# Side-chain replacements in a minibinder against a Streptomyces SnoaL-like protein

The target is a SnoaL-like domain-containing protein from Streptomyces. The site combines aromatic and proline side chains with several arginines and glutamines, spread over helices, strands and loops. The binder is an 88-residue helical miniprotein. Every structure and outcome here is a computed prediction rather than a measurement.

Target sequence: MPAPAASAGRYPAGDTGARELLEKVGTKGDSALVESLRPTSADYRAVFRPDFAGRAERFYRTRFWGGSPVPPGPWAQQGQTELKMWKATTEEIRDWTPAVRSNFPGGYADVKDEFNSGLTVYTWRYTRPGAERGLFFNGLVHVNGHWALFPKPWYVLHQ

Starting binder: DELIEKLKGMSIDEKFEELEKAIEIINRLVNSEDEEDRKIFEENLEEIAEFFEVLSDDFKSDSENKERFYKIADGSSPKFFPYLILIF

A model of the two together, with the target as the first chain:
């Protein structure tokens, strides 16, 4: 029985599932939920083009998921009770549209051609009510029937 | 805010010195056996994130400075590196 089934069963694809997942990990922490975001080998091949997929899998397995546990949350700081979300398709990222330039970290420009088509990538921020500042995150993708995390994929290029 | 103001007045080399100092302090906090030290790190993520954002803005247009930044960041403790990728 595969480990990814936990997120697949509770959080459907699309904006609703993303919001529910991110609210949960942001406010209450959940080590099992965070672990369920670990991509499988198939996920890397579905998200990234062939040569990059292998590099990404090695990077995330050794530097992000390997060794110490990924922070189980809560990912929001105390008082950061608002969740702001942005998204783009992998085609929009490749085209480096004005919205992507505004809503995604600049490092995506370095890897904009490394994504396979047909996916949606989310960025998000936890803020205090009414505030613009807060912790900023990226790299949440629904792929192969579950949510998986690929934060800051341009770091793959600097390994 | 006081650290941010100091950063704005620094040369590039001074900013890299501050980055190295910050990572050393963070590595010490996250690896500490004292739970209060680990809590200090976890409770100050917003200020740490702002520090990294200000520094990365200064380096983003110069490929040599970007590579220097990534080399320094690569020296982060295994306990800190996931945070760096996740939020910093």
């Amino acid at each position: 029985m595969p480990a990814p089934a936990a997120s697949a069963g509770r959080y459907p694809a699309g904006d609703t599932g993303a919001r529910e997942l991110l609210e949960k990990v942001g406010t209450k922490g959940d080590s099992a939920l965070v672990e369920s975001l670990r991509p499988t080998s198939a996920d890397y091949r579905a998200v990234f083009r062939p040569d990059f997929a292998g590099r990404a899998e090695r990077f995330y397995r050794t530097r992000f998921w390997g060794g110490s546990p990924v922070p189980p949350g809560p990912w929001a700081q105390q008082g950061q009770t608002e969740l702001k979300m942005w998204k783009a398709t992998t085609e929009e990222i490749r085209d480096w549209t004005p919205a992507v330039r505004s809503n995604f970290p600049g490092g995506y420009a370095d890897v904009k051609d490394e994504f396979n088509s047909g996916l949606t990538v989310y960025t998000w921020r936890y803020t205090r009510p009414g505030a613009e500042r807060g912790l900023f995150f990226n790299g949440l993708v629904h792929v192969n029937g579950h949510w998986a995390l690929f934060p800051k994929p341009w770091y793959v290029l600097h390994q | 805010d006081e650290l941010i103001e100091k950063l704005k007045g620094m040369s590039i080399d001074e900013k890299f010195e501050e980055l190295e100092k910050a990572i050393e302090i963070i590595n010490r906090l996250v690896n500490s056996e004292d739970e209060e030290d680990r809590k200090i790190f976890e409770e100050n993520l917003e200020e740490i994130a702002e520090f990294f954002e200000v520094l990365s803005d200064d380096f983003k247009s110069d490929s040599e400075n970007k590579e220097r930044f990534y080399k320094i960041a690569d020296g982060s403790s295994p306990k800190f590196f996931p945070y760096l990728i996740l939020i910093f």

At the start, the binder's third helix makes mostly polar contacts around target Gln77, Arg128 and Arg133. Its fourth reaches target Arg63, Asp110 and His158, and its fifth lies against hydrophobic residues including target Phe59, Phe64 and Phe137. Each step modifies the working design, meaning the best one so far, and is judged against it.

## Step 1: Leu45 to Gln, Phe81 to Ala

The call on glutamine in place of Leu45 plus alanine in place of Phe81 is much worse predicted binding. Binder Leu45 normally rests against target Gln77 and Leu135, and binder Phe81 against target Phe59 and Arg63. The variant has no reliable docked arrangement. Removing hydrophobic surface from two helices is a plausible cause, though the replacements cannot be judged separately. The starting binder remains the working design.

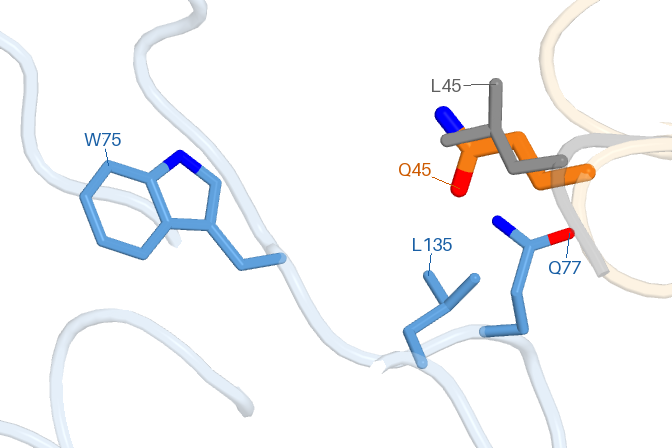
Glutamine in place of Leu45, overlaid on the earlier design's pose near target Trp75, Gln77 and Leu135, with the old side chain gray, the new one orange and target residues blue. Only one of the repeated predictions is pictured each time, with dashes for its possible hydrogen bonds; some don't hold up in repeat predictions, and the text doesn't count them.

## Step 2: Glu46 to Tyr, Ile87 to Gln

Tyrosine in place of Glu46 with glutamine in place of Ile87 is flagged as likely neutral for predicted affinity. Binder Glu46 hydrogen-bonds to target Gln80 and forms a salt bridge with target Arg128, whereas the tyrosine lies against target Gly134 and Leu135. Binder Gln87 still touches target Leu135 and Phe137, as isoleucine does. New packing may offset the lost polar bonds. Neither replacement is kept.

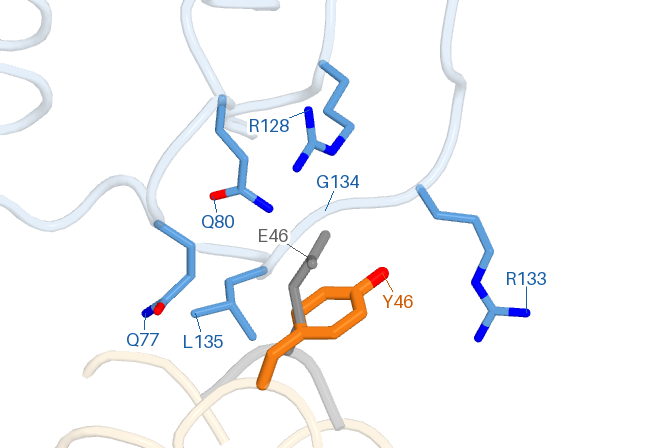
Tyrosine in place of Glu46, with target Gln80, Arg128, Gly134 and Leu135.

## Step 3: Asp74 to Asn, Ile87 to Phe

Once asparagine goes in place of Asp74 and phenylalanine in place of Ile87, the binder is predicted to hold more tightly. Binder Asn74 gives up a salt bridge with target Arg63 but keeps the backbone hydrogen bond to it. Its amide, which can donate hydrogen bonds as well as accept them, now engages target Gln159 and the backbone of target His158.

Binder Phe87 retains the contacts with target Leu135 and Phe137 and also reaches target Pro71 and Trp75, suggesting that the ring fills this hydrophobic patch more fully. Either replacement could drive the gain, and both enter the working design.

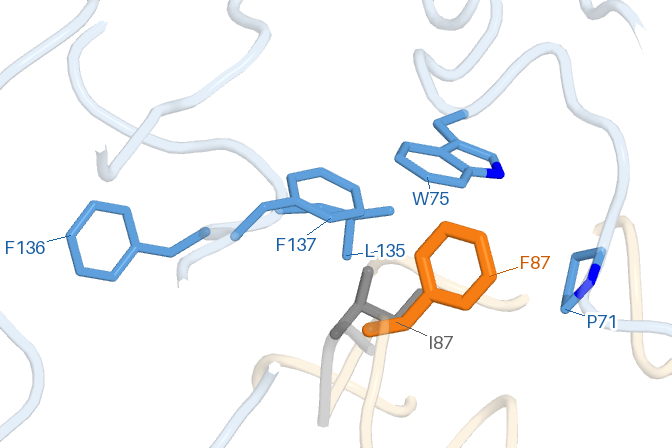
Phenylalanine in place of Ile87, with target Pro71, Trp75, Leu135 and Phe137.

## Step 4: Pro82 to Trp, Ile85 to Trp

The variant with tryptophan in place of both Pro82 and Ile85 is expected to bind far less strongly. Binder Pro82 sits against target Phe64, and binder Ile85 nestles among target Phe59, Phe64, Pro151, Lys152 and Tyr155. With the tryptophans, no dependable binding mode emerges. Two large rings probably exceed the available space, and the pair is dropped.

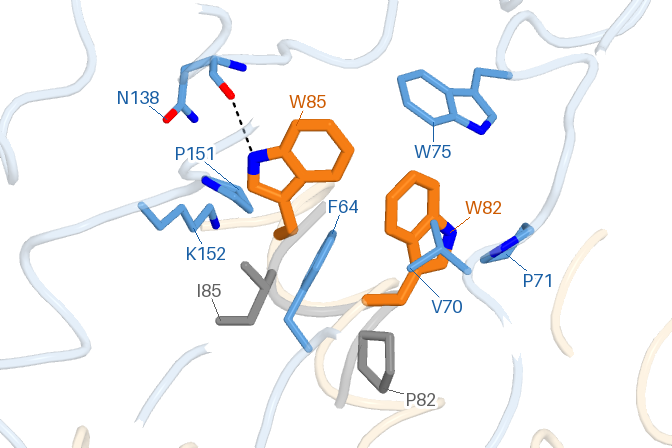
Tryptophan in place of Pro82 and Ile85, with target Phe64, Val70, Pro151 and Lys152.

## Step 5: Glu46 to Lys, Leu84 to Phe

Compared with the working design, the binder carrying lysine in place of Glu46 and phenylalanine in place of Leu84 shows a predicted loss of affinity. Binder Lys46 loses the bonds to target Gln80 and Arg128, making only a backbone hydrogen bond to target Gln77. Binder Phe84 leans on target Tyr155, which leucine only grazes. A positive charge near an arginine may be the problem, but the phenylalanine is not ruled out. Both are discarded.

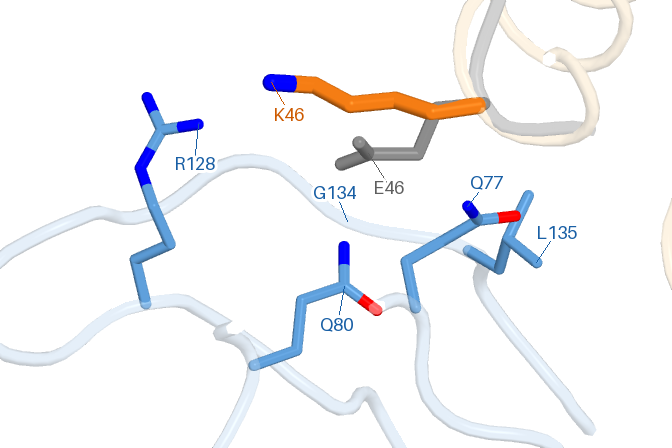
Lysine in place of Glu46, with target Gln77, Gln80 and Arg128.

## Step 6: Lys60 to Gln, Pro82 to Thr

Here's the deal with glutamine in place of Lys60 and threonine in place of Pro82: the modelled binding is better. Binder position 60 has no lasting target contact either way. Binder Thr82 keeps proline's contact with target Phe64 and adds target Val70, so a small branched side chain seems to suit this spot, although the glutamine could help indirectly. The gain comes despite binder Glu46 losing its salt bridge to target Arg128. Both replacements join the working design.

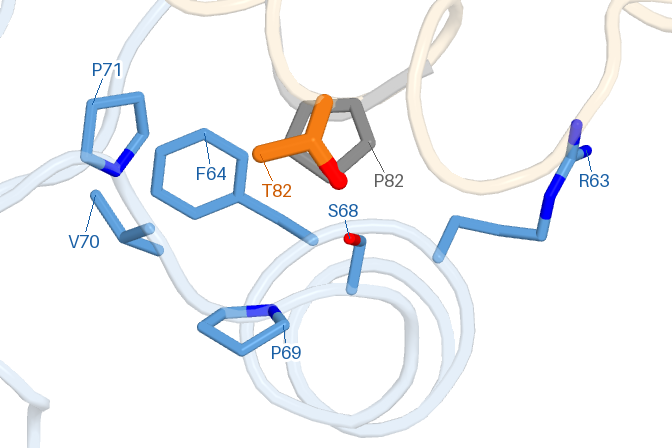
Threonine in place of Pro82, with target Phe64, Ser68 and Val70.

## Step 7: Leu84 to Ile, Ile85 to Leu

For isoleucine in place of Leu84 and leucine in place of Ile85, the call is no real difference in predicted binding. Binder Ile84 settles against target Tyr155. Binder Leu85 loses target Pro151 but keeps isoleucine's other neighbours. Swapping these isomers preserves size and hydrophobicity, which probably explains the tie. The working design stands.

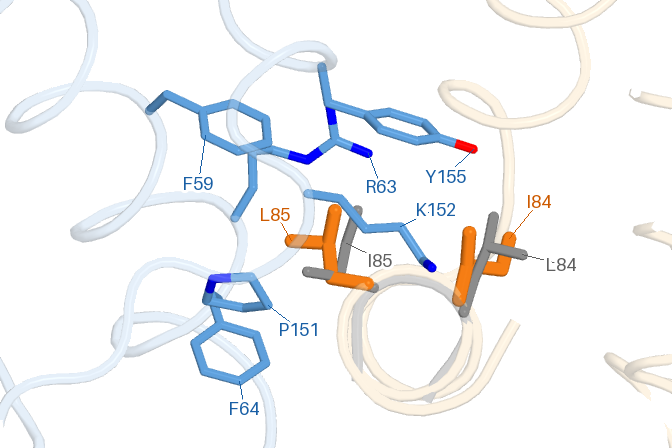
Isoleucine in place of Leu84 and leucine in place of Ile85, with target Phe59, Phe64, Pro151 and Tyr155.

## Step 8: Glu43 to Asp, Leu84 to Val

Aspartate in place of Glu43 with valine in place of Leu84 gets flagged as probably making no difference to computed affinity. The shorter acid loses a glancing contact with target Gln77. Binder Val84 touches target Tyr155, while binder Ile85 loses contact with target Lys152. Position 84 appears to tolerate several aliphatic shapes. Nothing is carried forward.

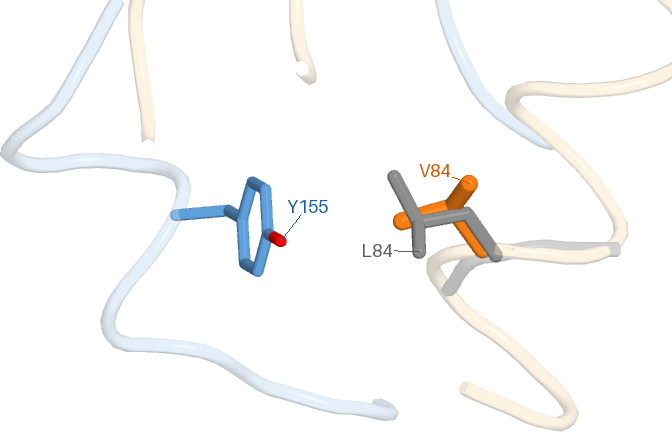
Valine in place of Leu84, beside target Tyr155.

## Step 9: Tyr70 to His, Ala73 to Thr

With histidine in place of Tyr70 and threonine in place of Ala73, the design becomes a tighter binder in the prediction. Binder His70 keeps a ring against target Tyr155 and His158 but loses tyrosine's hydrogen bond and packing with target Trp154. Binder Ala73 only brushes target Tyr155, and threonine makes no consistent contact. Elsewhere, binder Glu46 regains its salt bridge to target Arg128. The local contacts do not explain the improvement. Both replacements pass into the working design.

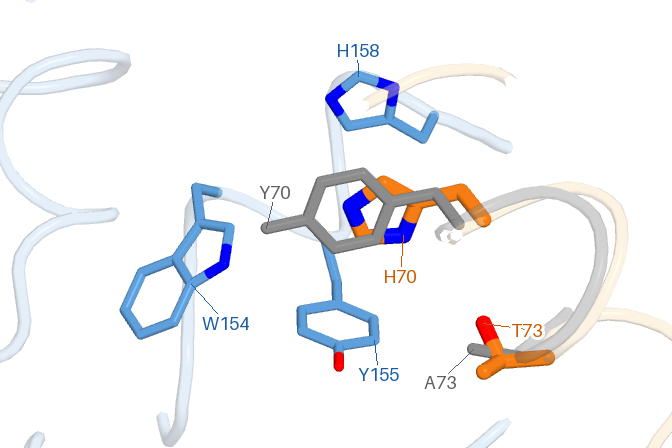
Histidine in place of Tyr70 and threonine in place of Ala73, with target Trp154, Tyr155 and His158.

## Step 10: Glu46 to Gln, Phe69 to Val

The variant with glutamine in place of Glu46 and valine in place of Phe69 is predicted to bind less strongly. Binder Gln46 keeps the hydrogen bond to target Gln80 and gains contacts with target Gln77, Arg133, Gly134 and Leu135, but has no charge to pair with target Arg128. Binder Val69 loses phenylalanine's faint contact with target Tyr155, and a salt bridge from binder Glu53 to target Arg125 disappears. Weaker charge pairing or poorer support inside the binder could outweigh the added contacts. The pair is set aside.

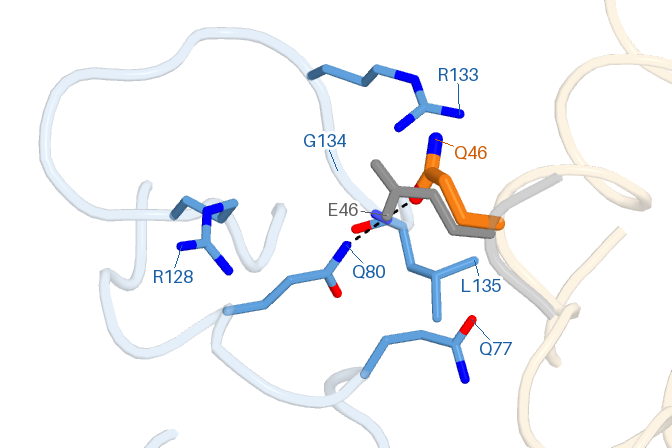
Glutamine in place of Glu46, with target Gln77, Gln80, Arg128 and Leu135.

## Step 11: Glu50 to Thr, Ile85 to Leu

Relative to the working design, threonine in place of Glu50 with leucine in place of Ile85 shows essentially unchanged predicted affinity. Binder Thr50 loses the salt bridge to target Arg133, and binder Leu85 trades target Pro151 for Lys152. Binder Glu46 and Phe88 gain backbone hydrogen bonds to target Gln77 and Lys152, respectively. The salt bridge therefore looks dispensable or compensated. Neither replacement stays.

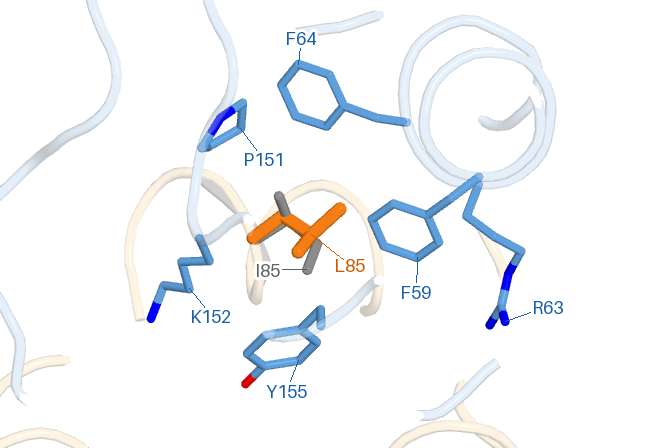
Leucine in place of Ile85, with target Phe59, Phe64, Pro151 and Lys152.

## Step 12: Ala49 to Ser, Ile85 to Leu

The story with serine in place of Ala49 and leucine in place of Ile85 is that modelled binding gets worse. Binder Ser49 skims target Leu135 just as alanine does, and binder Leu85 again exchanges target Pro151 for Lys152. Binder Glu53 loses its bridge to target Arg125, while binder Asp1 gains one to target Arg133. These shifts offer no clear explanation, and the working design is unchanged.

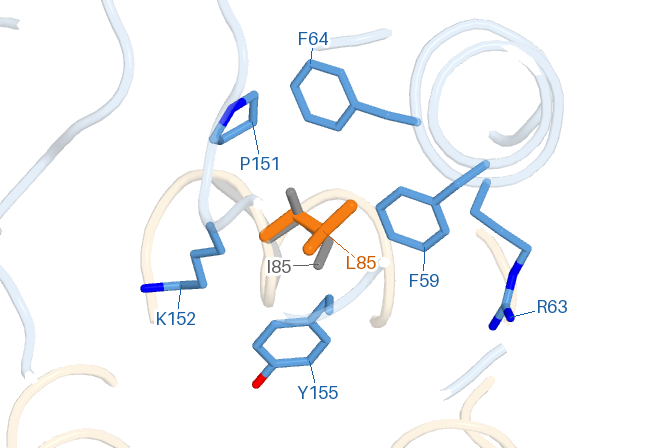
Leucine in place of Ile85, with target Phe64, Pro151, Lys152 and Tyr155.

## Step 13: Lys8 to Pro, Ile85 to Leu

Proline in place of Lys8 plus leucine in place of Ile85 draws a call of worse predicted binding. Binder position 8 stays clear of the target, binder Leu85 behaves as before, and binder Glu46 loses its bridge to target Arg128. Proline cannot donate a backbone hydrogen bond, so it may disturb the binder's first helix. The pair is not adopted.

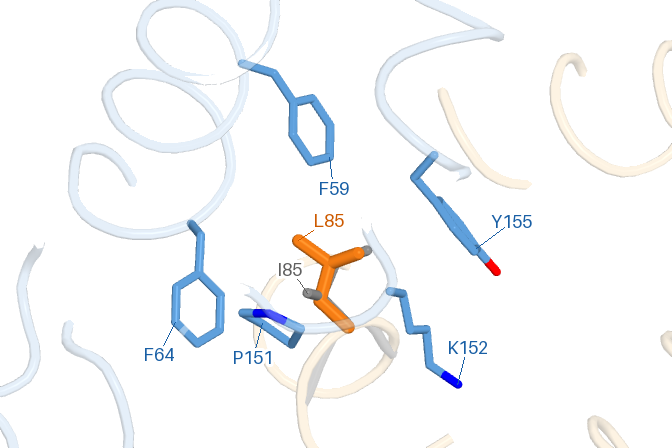
Leucine in place of Ile85, among target Phe59, Phe64, Pro151 and Tyr155.

## Step 14: Phe16 to Leu, Ile85 to Leu

Leucine in place of both Phe16 and Ile85 is flagged for a possible loss of computed affinity. Binder position 16, in the second helix, has no regular target contact with either residue, and binder Leu85 makes its usual exchange. The binder's third helix loses bonds to target Gln77 and Arg125, while its fourth gains contacts with target His158. A smaller side chain at 16 might alter how the helices sit together. Both replacements are dropped.

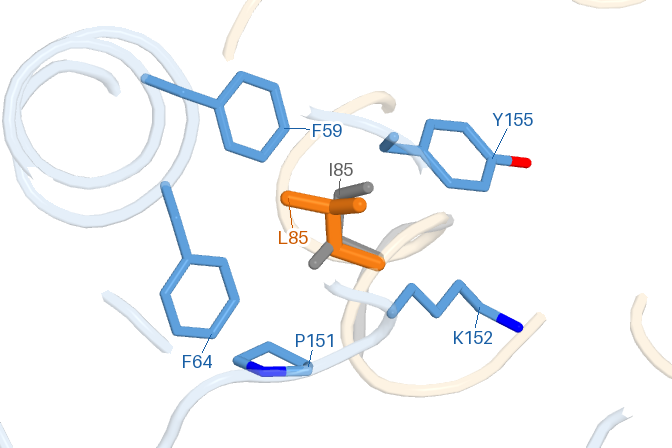
Leucine in place of Ile85, near target Phe59, Phe64, Lys152 and Tyr155.

## Step 15: Gly9 to Asn, Ile85 to Leu

Once asparagine is in place of Gly9 and leucine in place of Ile85, the binder is predicted to be neither tighter nor weaker. Binder position 9 does not engage the target, and binder Leu85 again contacts target Lys152 instead of Pro151. This tie suggests that the leucine is roughly neutral, and that losses in other pairings involve its partners. The working design carries on.

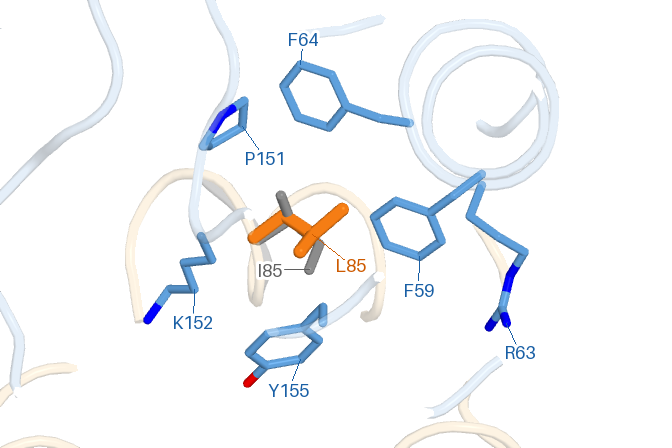
Leucine in place of Ile85, with target Phe59, Arg63, Phe64 and Lys152.

## Step 16: Glu47 to Asp, Ala49 to Ser

The variant with aspartate in place of Glu47 and serine in place of Ala49 is expected to bind about as strongly. Neither acid at binder position 47 holds a target contact, and binder Ser49 keeps alanine's light touch on target Leu135. Serine is tolerated here, so it is hard to blame it alone for the loss in step 12. Neither replacement is retained.

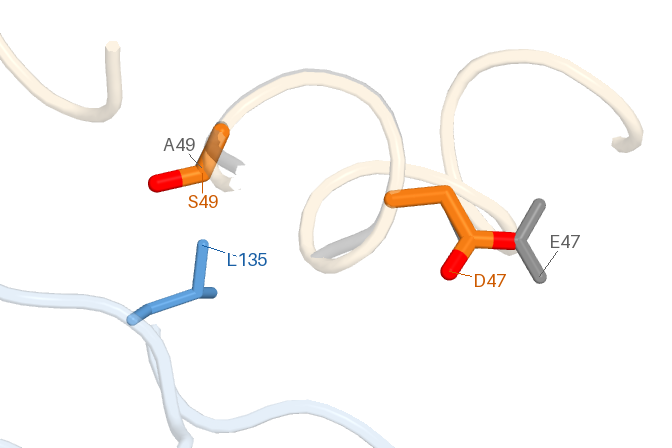
Aspartate in place of Glu47 and serine in place of Ala49, with target Leu135.

## Step 17: Asp1 to Ser, Leu84 to Ile

Against the working design, serine in place of Asp1 with isoleucine in place of Leu84 shows no appreciable change in predicted affinity. Binder position 1 has no persistent target contact, and both residues at 84 rest on target Tyr155. The binder's third helix loses bonds to target Gln77, Arg125 and Arg128, while binder Lys66 and Glu67 gain contacts with target His158. These peripheral contacts seem able to shift at little net cost. The pair is not kept.

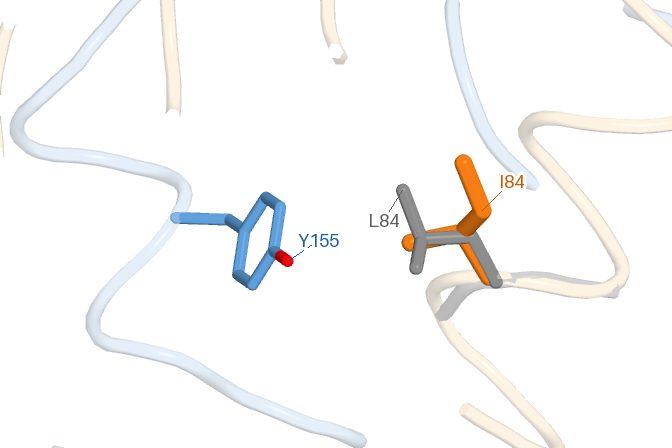
Isoleucine in place of Leu84, beside target Tyr155.

## The final design

The best design is the one from step 9, carrying binder Gln60, His70, Thr73, Asn74, Thr82 and Phe87. It is predicted to bind far better than the starting binder, and its interface is modelled with confidence.

Final binder: DELIEKLKGMSIDEKFEELEKAIEIINRLVNSEDEEDRKIFEENLEEIAEFFEVLSDDFQSDSENKERFHKITNGSSPKFFTYLILFF

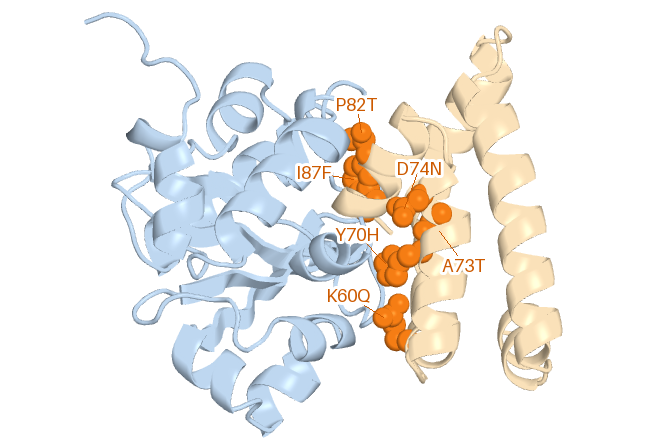
The whole final complex, with the target pale blue, the binder pale orange and side chains that differ from the start as orange spheres.

## What this target wants from a binder

The predictions favor a well-fitted, mostly hydrophobic fifth helix. Binder Phe81 and Ile85 cover target Phe59 and Tyr155, while binder Leu86 and Phe87 cover target Pro71, Trp75 and Phe137. Position 85 suits isoleucine or leucine, and 84 accepts either of those or valine. Position 82 suits a compact residue such as threonine, which in the final model also hydrogen-bonds to the backbone of target Ser68.

Around that patch, the favored design puts a ring at binder position 70 against target Tyr155 and His158, an amide at 74 near target Gln159, and leucine at 45 against target Gln77. Acids at binder positions 46, 50 and 53 complement target Arg128, Arg133 and Arg125, though no single salt bridge appears essential.

Because replacements come in pairs, the cautions apply to combinations. The predictions argue most strongly against removing the hydrophobic side chains at binder positions 45 and 81 together, or putting tryptophans at both 82 and 85. They also disfavor the variants with lysine or glutamine at 46, proline at 8, or a smaller residue replacing Phe16 or Phe69, which suggests that the binder's own fold needs protecting along with its interface.